The binder covers a sheet-like face of holo-ACP synthase from Alphaproteobacteria. Along the target's strands, greasy valines and isoleucines mix with serines and histidines, and charged residues lie around the rim. An 85-residue minibinder lays its own strands across this surface.

The target sequence: MKNTVEMQKLEENDLILGHGVDIVDLKTMAAFQNDDGWLKRCFNNEELQKIPVGPTRSAHIAGRFAAKEAVLKALGCGFGDGVALTDIGISRADGAPPDVALTGGAAACANRIGITKLSLSISHSQTVAIASVIATSDA

The starting binder: MKKKRKYKVLLLVINPKTGEDGLEEKEFEDEEEAEEYLKELVEEYGFKLIAKSEEDDELGIKYYIYRYKGKYVVAVVYVEEEEEE

Predicted structure:
Amino acid sequence: MKNTVEMQKLEENDLILGHGVDIVDLKTMAAFQNDDGWLKRCFNNEELQKIPVGPTRSAHIAGRFAAKEAVLKALGCGFGDGVALTDIGISRADGAPPDVALTGGAAACANRIGITKLSLSISHSQTVAIASVIATSDA
Amino acid sequence: MKKKRKYKVLLLVINPKTGEDGLEEKEFEDEEEAEEYLKELVEEYGFKLIAKSEEDDELGIKYYIYRYKGKYVVAVVYVEEEEEE
Repeated sequence: MKNTVEMQKLEENDLILGHGVDIVDLKTMAAFQNDDGWLKRCFNNEELQKIPVGPTRSAHIAGRFAAKEAVLKALGCGFGDGVALTDIGISRADGAPPDVALTGGAAACANRIGITKLSLSISHSQTVAIASVIATSDA
Repeated sequence: MKKKRKYKVLLLVINPKTGEDGLEEKEFEDEEEAEEYLKELVEEYGFKLIAKSEEDDELGIKYYIYRYKGKYVVAVVYVEEEEEE
């Protein structure tokens, strides 16, 4: 076969290097939504300032926490590797999908593995927040 | 005392190019119905399995990752216990 470009044309697929899913019970999270000590261990200062007041607060926190846990699973790194939940920043502009930014130990872990992209989903059902993360590299 | 388990199939659809996502959810009385529903969806849409959860003895979340028309579909089989009824 001599069609070098078209024979080797691949589907638009990144190489999956890691993945993770986490589910957080909304009722359980409601018990922690005003625990300042816990919140400071999980969220950096920018994230803390964006936590809403009112009826969406616990769902917001649950979704972000689930996202951070799913990212940790996708990285395959844990707290014993010097990774803190505050190294995993979750943000969302109005009307936009969620975004994830890694710093510190989480960024180092992702770089070691060769991860260049994290595809993040955060959703809620009636009873849980669920997050999924697919970690990929350019093919 | 009667507890009732509910099995849910959660489908998270993720567009890796735009970051847009969505959730579909359906509830079942037992795990076989939930698994059969997922199998039927996979056949109907032609989802291609590309990864799944690890099979450890820990209390882990069971999920499958599919590729479909440039998107990821993450199917999660989740069990809840309900008290009343």

None of these binders has been made or tested, so every structure and binding effect here is a prediction. Each variant is built on the running best and compared with it. Target residues are always called out as such, and all others belong to the binder.

Does the variant with D21E and I65L bind more tightly or more loosely than the starting design? Neither, by prediction, so the start remains the running best. E21 keeps the hydrogen bond to target S121 but loses the one to the backbone of target I122. L65 covers target H19 and I134 just as isoleucine does, which suggests some freedom in the shape of this hydrophobic side chain.

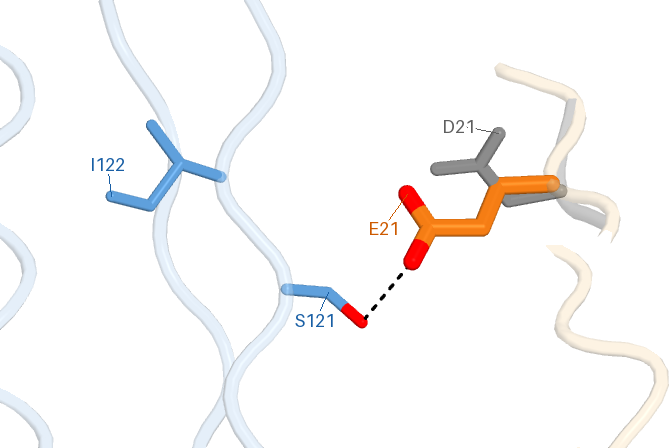
D21E near target S121 and I122, with the old binder laid onto the new pose, the old side chain in gray, the new in orange and target residues in blue. Dashes in these pictures mark polar contacts in a single prediction; only those that persist from model to model count as bonds in the text.

Would you expect G19H, E25D and K52R to destabilise the complex? Yes, the model predicts a less stable complex. The new histidine rests against target P97, which glycine only grazes, while positions 25 and 52 stay marginal. Elsewhere, D21 loses some of its hold on target S121 and I122, and I61 leaves target V21. The contacts single out no culprit.

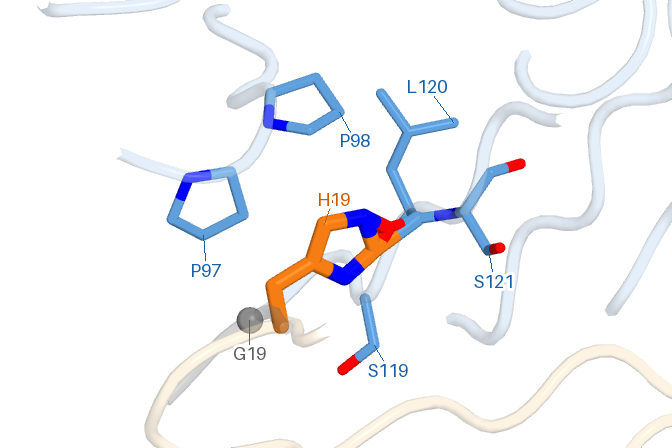
G19H beside target P97, L120 and S121.

How do L12I, K17M and E80R change binding? They are predicted to erode it. Isoleucine, branched closer to the backbone, only brushes target I130, where leucine sits snugly. M17 cannot keep lysine's salt bridge to target E12. R80 trades a hydrogen bond with target T127 for a salt bridge to target D25, apparently too little compensation.

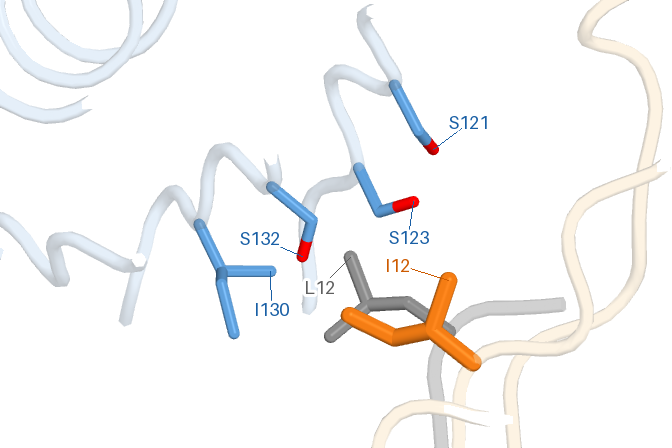
L12I among target S121, I130 and S132.

After E25H, Y63S and V74F, does the binder hold on more or less avidly? Far less avidly, the model suggests, and it finds no reliable pose. Serine is probably too small to replace Y63, which lies across target H19, G20 and V21, and phenylalanine may crowd V74's spot against target S132. Without a pose, both ideas are guesses.

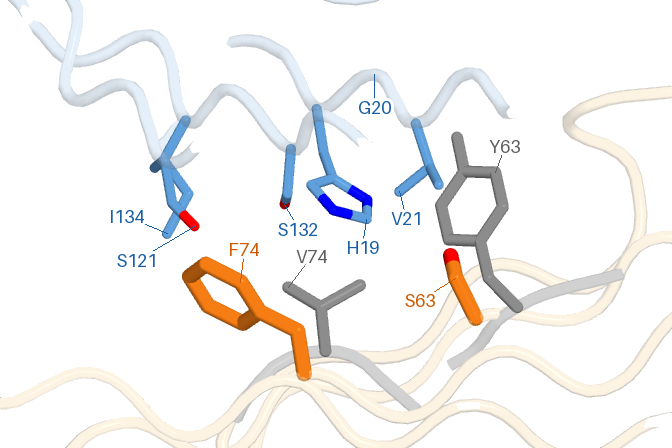
V74F and Y63S with target H19, G20, V21 and S132.

Do G22E, K52E and I61F make binding tighter or looser? Tighter, by prediction, and this variant becomes the running best. F61 sets a broad ring against target V21 and I23, a natural hydrophobic match, while giving up target D22. Neither glutamate makes a firm contact, but L23 gains target H124 and I130, and A51 meets target H19. The gain belongs to the three edits together, and comes despite D21 losing contacts.

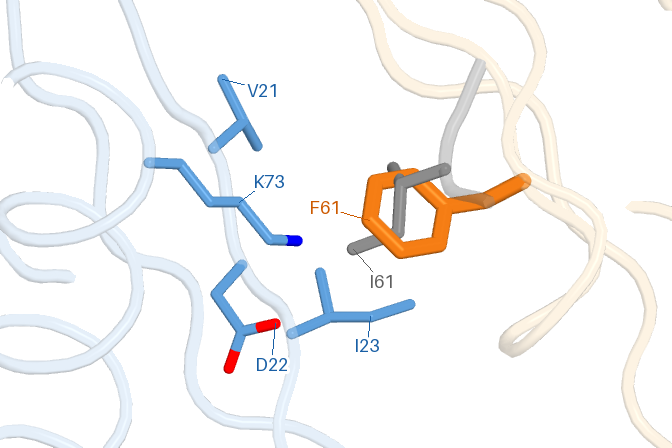
I61F with target V21, D22, I23 and K73.

Should I65M and Y78R destabilise the complex? No, its predicted stability stays about the same, and neither edit is kept. Methionine is another flexible fit for target H19 and I134. R78 still leans on target I23, presumably through its long hydrocarbon stem, and adds a salt bridge to target D25 with no evident net gain.

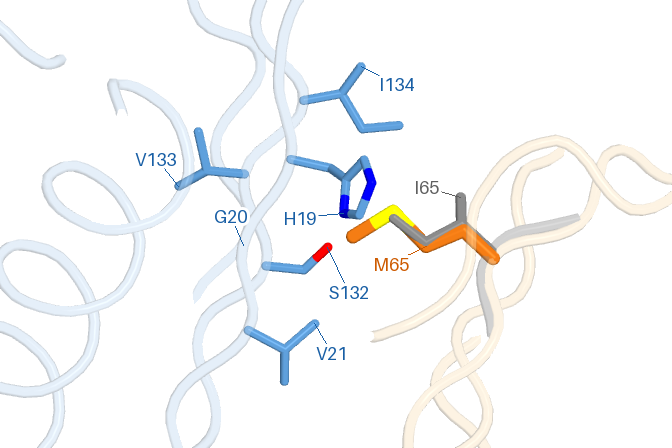
I65M beside target H19, V21 and I134.

What do I65E and Y78F do to binding? They are predicted to erode it severely, leaving no trustworthy pose. Position 65 has accepted three hydrophobic side chains, so burying a charge near target I134 is the likelier problem. The loss of Y78's hydroxyl cannot be ruled out, though.

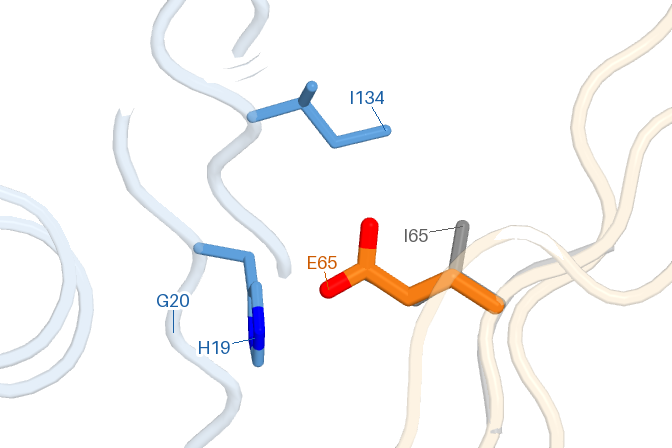
I65E near target H19, G20 and I134, with the variant laid onto the earlier design's pose.

With A51V, R67T and Y78V, is binding more or less avid? Much less avid, in the model. V51 keeps its contact with target H19, but T67 loses arginine's salt bridge to target E11, and V78 hardly reaches target I23. Both shortened side chains seem to fall short of their partners.

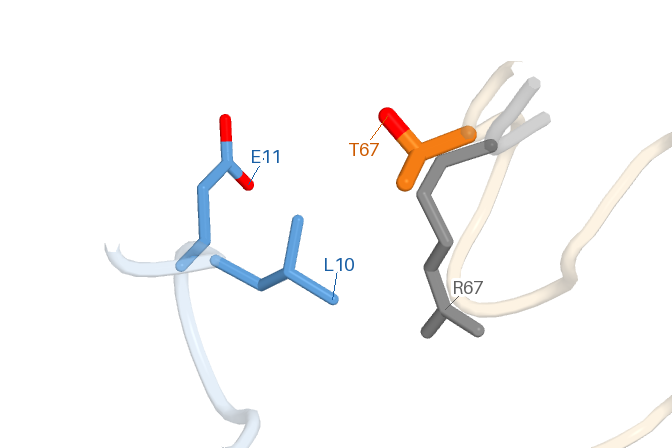
R67T beside target L10 and E11.

Is the variant with Y63F, R67Q and V74L a tighter or looser binder? It is predicted to be far looser. Lacking a hydroxyl, F63 loses the hydrogen bonds to target H19, along with contact with target G20. Neutral Q67 gives up the salt bridge to target E11. L74 reaches target I130, but L12 and L23 both lose that residue, perhaps nudged aside.

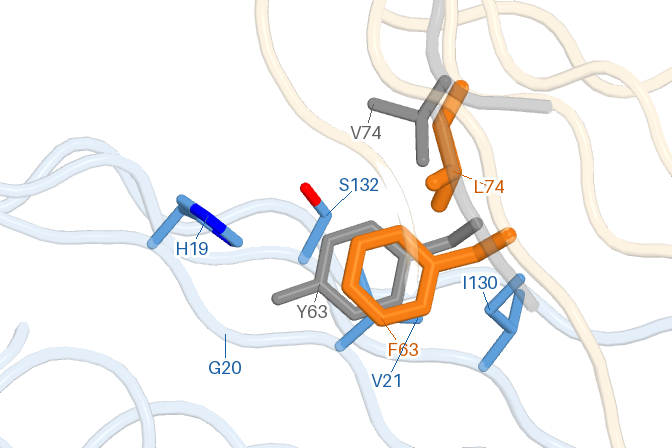
Y63F and V74L with target H19, G20, V21, I130 and S132.

Would P16L and L59R destabilise the complex? No, they are predicted to stabilise it, and both join the running best. These two loop positions previously make no lasting contact. Now L16 nestles against target L10, and R59 forms a salt bridge with target D22. Each suits its partner chemically, and either or both could explain the gain.

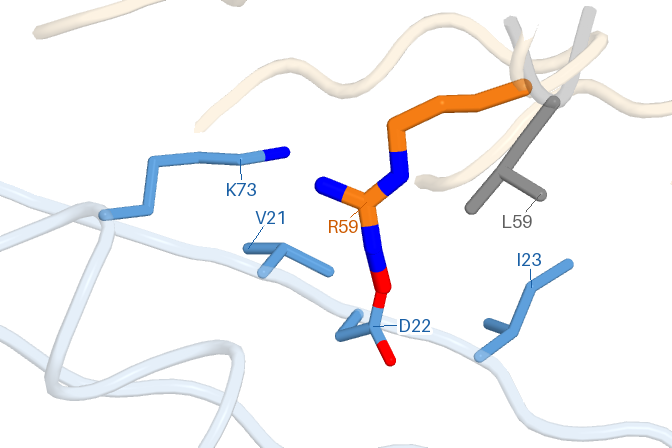
L59R with target V21, D22, I23 and K73.

How does binding respond to I50L and S53G? The model leaves it about as is, and the running best stands. L50 settles against target I16, which isoleucine only skims, while position 53 stays out of contact. New salt bridges from E55 and R59 to target K73 and D25 may be offset as Y63 loses target G20 and V74 loses target V21.

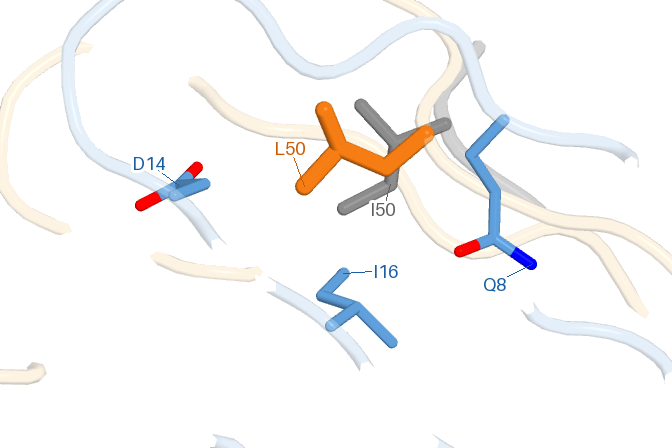
I50L near target Q8, D14 and I16.

After K3M, N15D and I50L, is the binder more or less avid? Apparently neither: predicted binding is about level, so these edits are also left behind. Positions 3 and 15 have no stable partner before or after. L50 again meets target I16, and a second neutral result suggests this contact adds little.

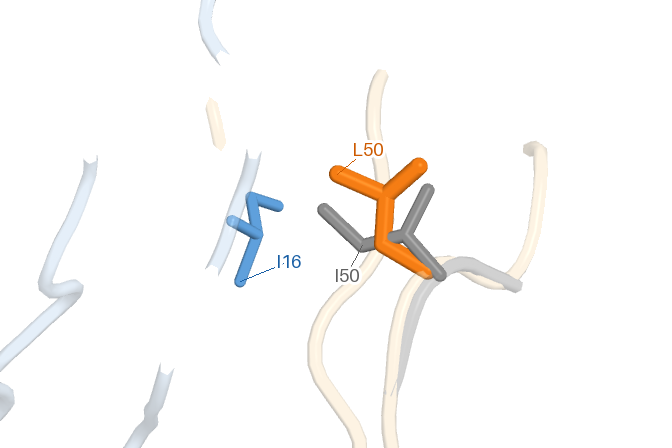
I50L next to target I16.

Do I50T, Y63W and E80V tighten or loosen binding? They loosen it, by prediction. Tryptophan is larger than tyrosine yet touches less, keeping target V21 but losing target G20 and H19, hydrogen bond included. V80 cannot hydrogen-bond to target T127, and T50 stays marginal. I65 also shifts from target I134 to target V21.

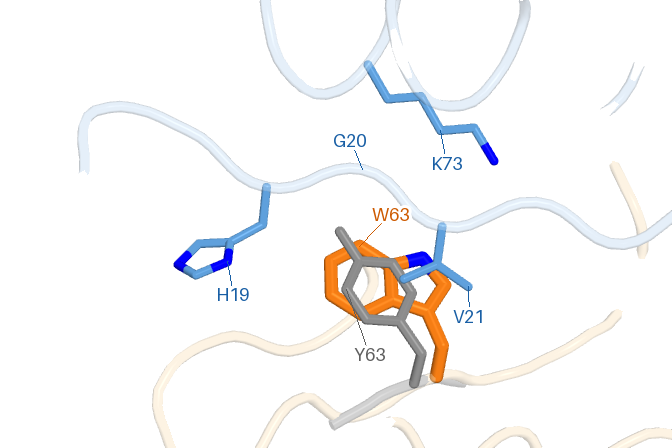
Y63W with target H19, G20 and V21.

Are L23I and V74A likely to destabilise the complex? Yes, the computed complex is far less stable, and the pose shifts. L23 spans target S123, H124, S125 and I130, whereas isoleucine keeps only the first. A74 scarcely reaches target V21 and S132. Changing one side chain's branching and trimming another probably spoils the fit between the sheets.

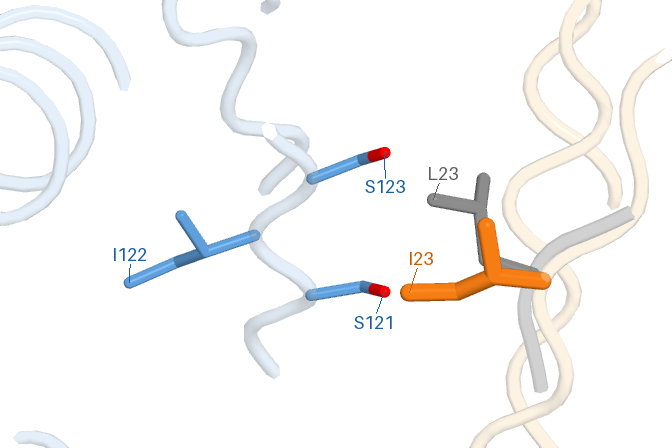
L23I near target S121, I122 and S123, with the old binder laid onto the new pose.

What is the effect of L16I, F61D and Y72G? They sharply erode predicted binding. I16 keeps target L10 and adds target E11, but D61 loses target V21 and puts a charge against greasy target I23. G72 abandons target L10 and I134, and Y63 loses target H19 and G20. Removing two aromatic rings plausibly does most of the damage.

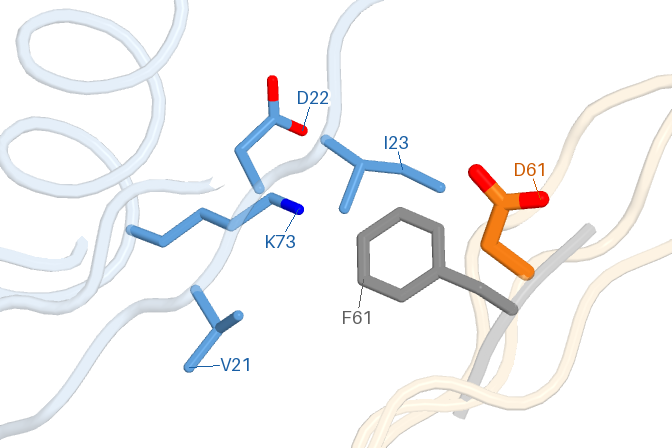
F61D with target V21, D22, I23 and K73.

Following F61S, V76K and Y78L, does the binder cling more or less avidly? Far less avidly, according to the model. All three original residues touch target I23. S61 now makes no lasting contact, L78 only grazes target I23 and V128, and K76 keeps its contact but brings a charge with it. The hydrophobic cover over this patch appears to come apart.

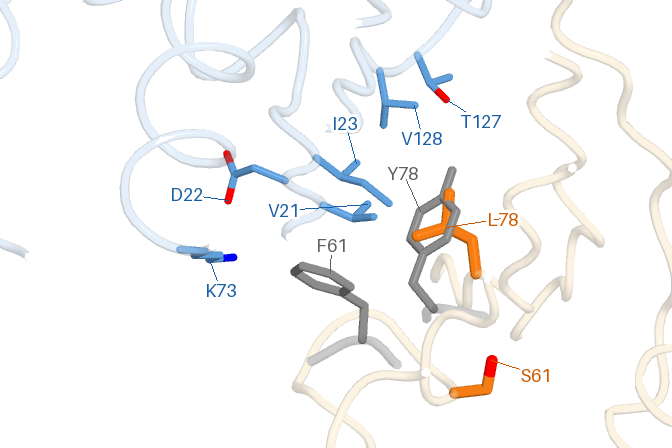
Y78L and F61S around target V21, I23 and V128.

Does the variant with E25Y, R59W and K69H bind more tightly or more loosely? Much more loosely, the prediction says. Y25 gains contact with target S125, but W59 forfeits the salt bridge to target D22, and H69 loses a faint touch on target E12. The lost charge pair may matter, though these few changes hardly explain so large a drop.

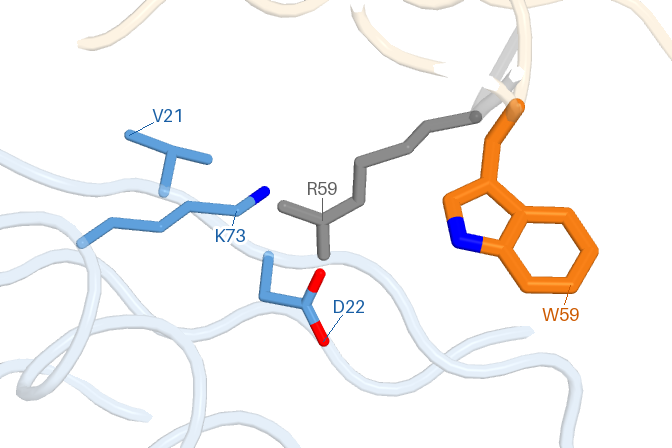
R59W near target V21, D22 and K73.

Would you expect D21R, L23M and E80Q to destabilise the complex? Yes, the predicted loss is large. R21 touches target S121 but sits close to target R92, where like charges probably repel. M23 keeps target H124 and S125 while losing target S123 and I130. Q80 retains the hydrogen bond to target T127 and adds one to target D25, making it the least likely cause.

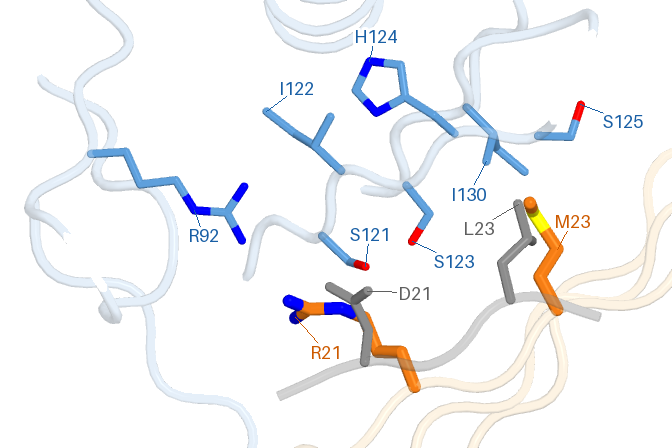
L23M and D21R with target R92, S121, S123, H124, S125 and I130.

How do Y63H and I65W alter binding? They are predicted to erode it badly. W65 spreads over target H19, G20, V21, S132 and I134 and takes over the hydrogen bond to target H19, while H63 retains only target V21. A big ring at 65 apparently cannot stand in for the tyrosine at 63, however much it touches.

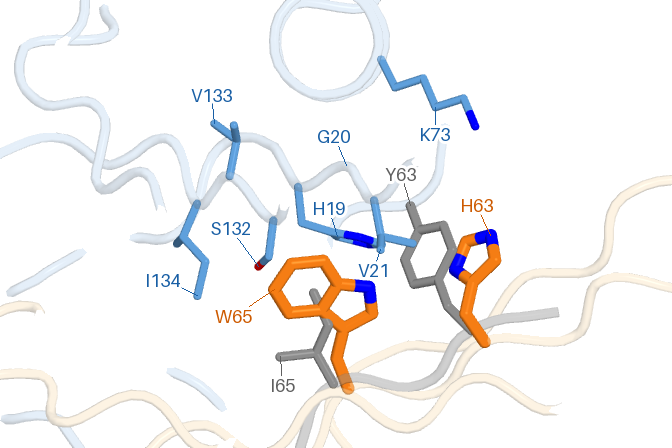
I65W and Y63H with target H19, G20, V21, S132 and I134.

The overall best carries G22E, K52E and I61F together with P16L and L59R. It has a confidently modelled interface and is predicted to bind better than the start.

Its sequence: MKKKRKYKVLLLVINLKTGEDELEEKEFEDEEEAEEYLKELVEEYGFKLIAESEEDDERGFKYYIYRYKGKYVVAVVYVEEEEEE

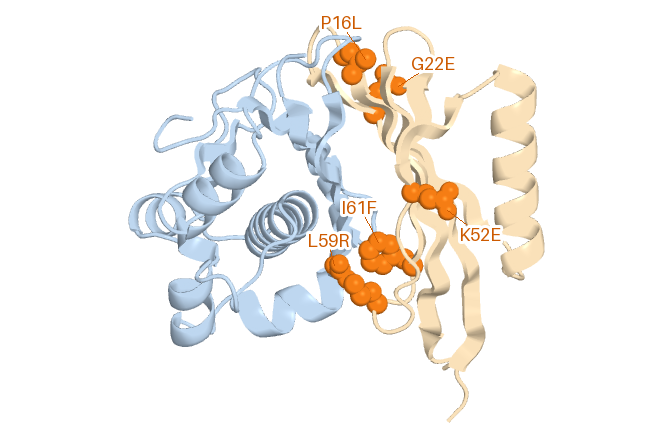
The whole final complex, with the target in pale blue, the binder in pale orange and side chains that differ from the start as orange spheres.

What does this target want from a binder? The predictions favor hydrophobic cover for target V21, I23 and V128, supplied by F61, V74, V76 and a long side chain at 78, where tyrosine or arginine serves. They favor tyrosine at 63, whose ring lies over target H19 to V21 while it hydrogen-bonds to the histidine. Every variant replacing it fares worse, though always alongside other edits. Target I134 suits a medium hydrophobic residue at 65 with Y72 nearby, and leucines at 12 and 23 fit the area around target I130.

At the rim, the predictions favor L16 against target L10, R59 opposite target D22, R67 near target E11 and E12, and a hydrogen-bonding residue at 80 for target T127. They argue against charges on the greasy patches, a positive charge near target R92, and shrinking the central side chains or swapping in tryptophan at 63 or 65. Extra contacts alone are no promise of tighter predicted binding.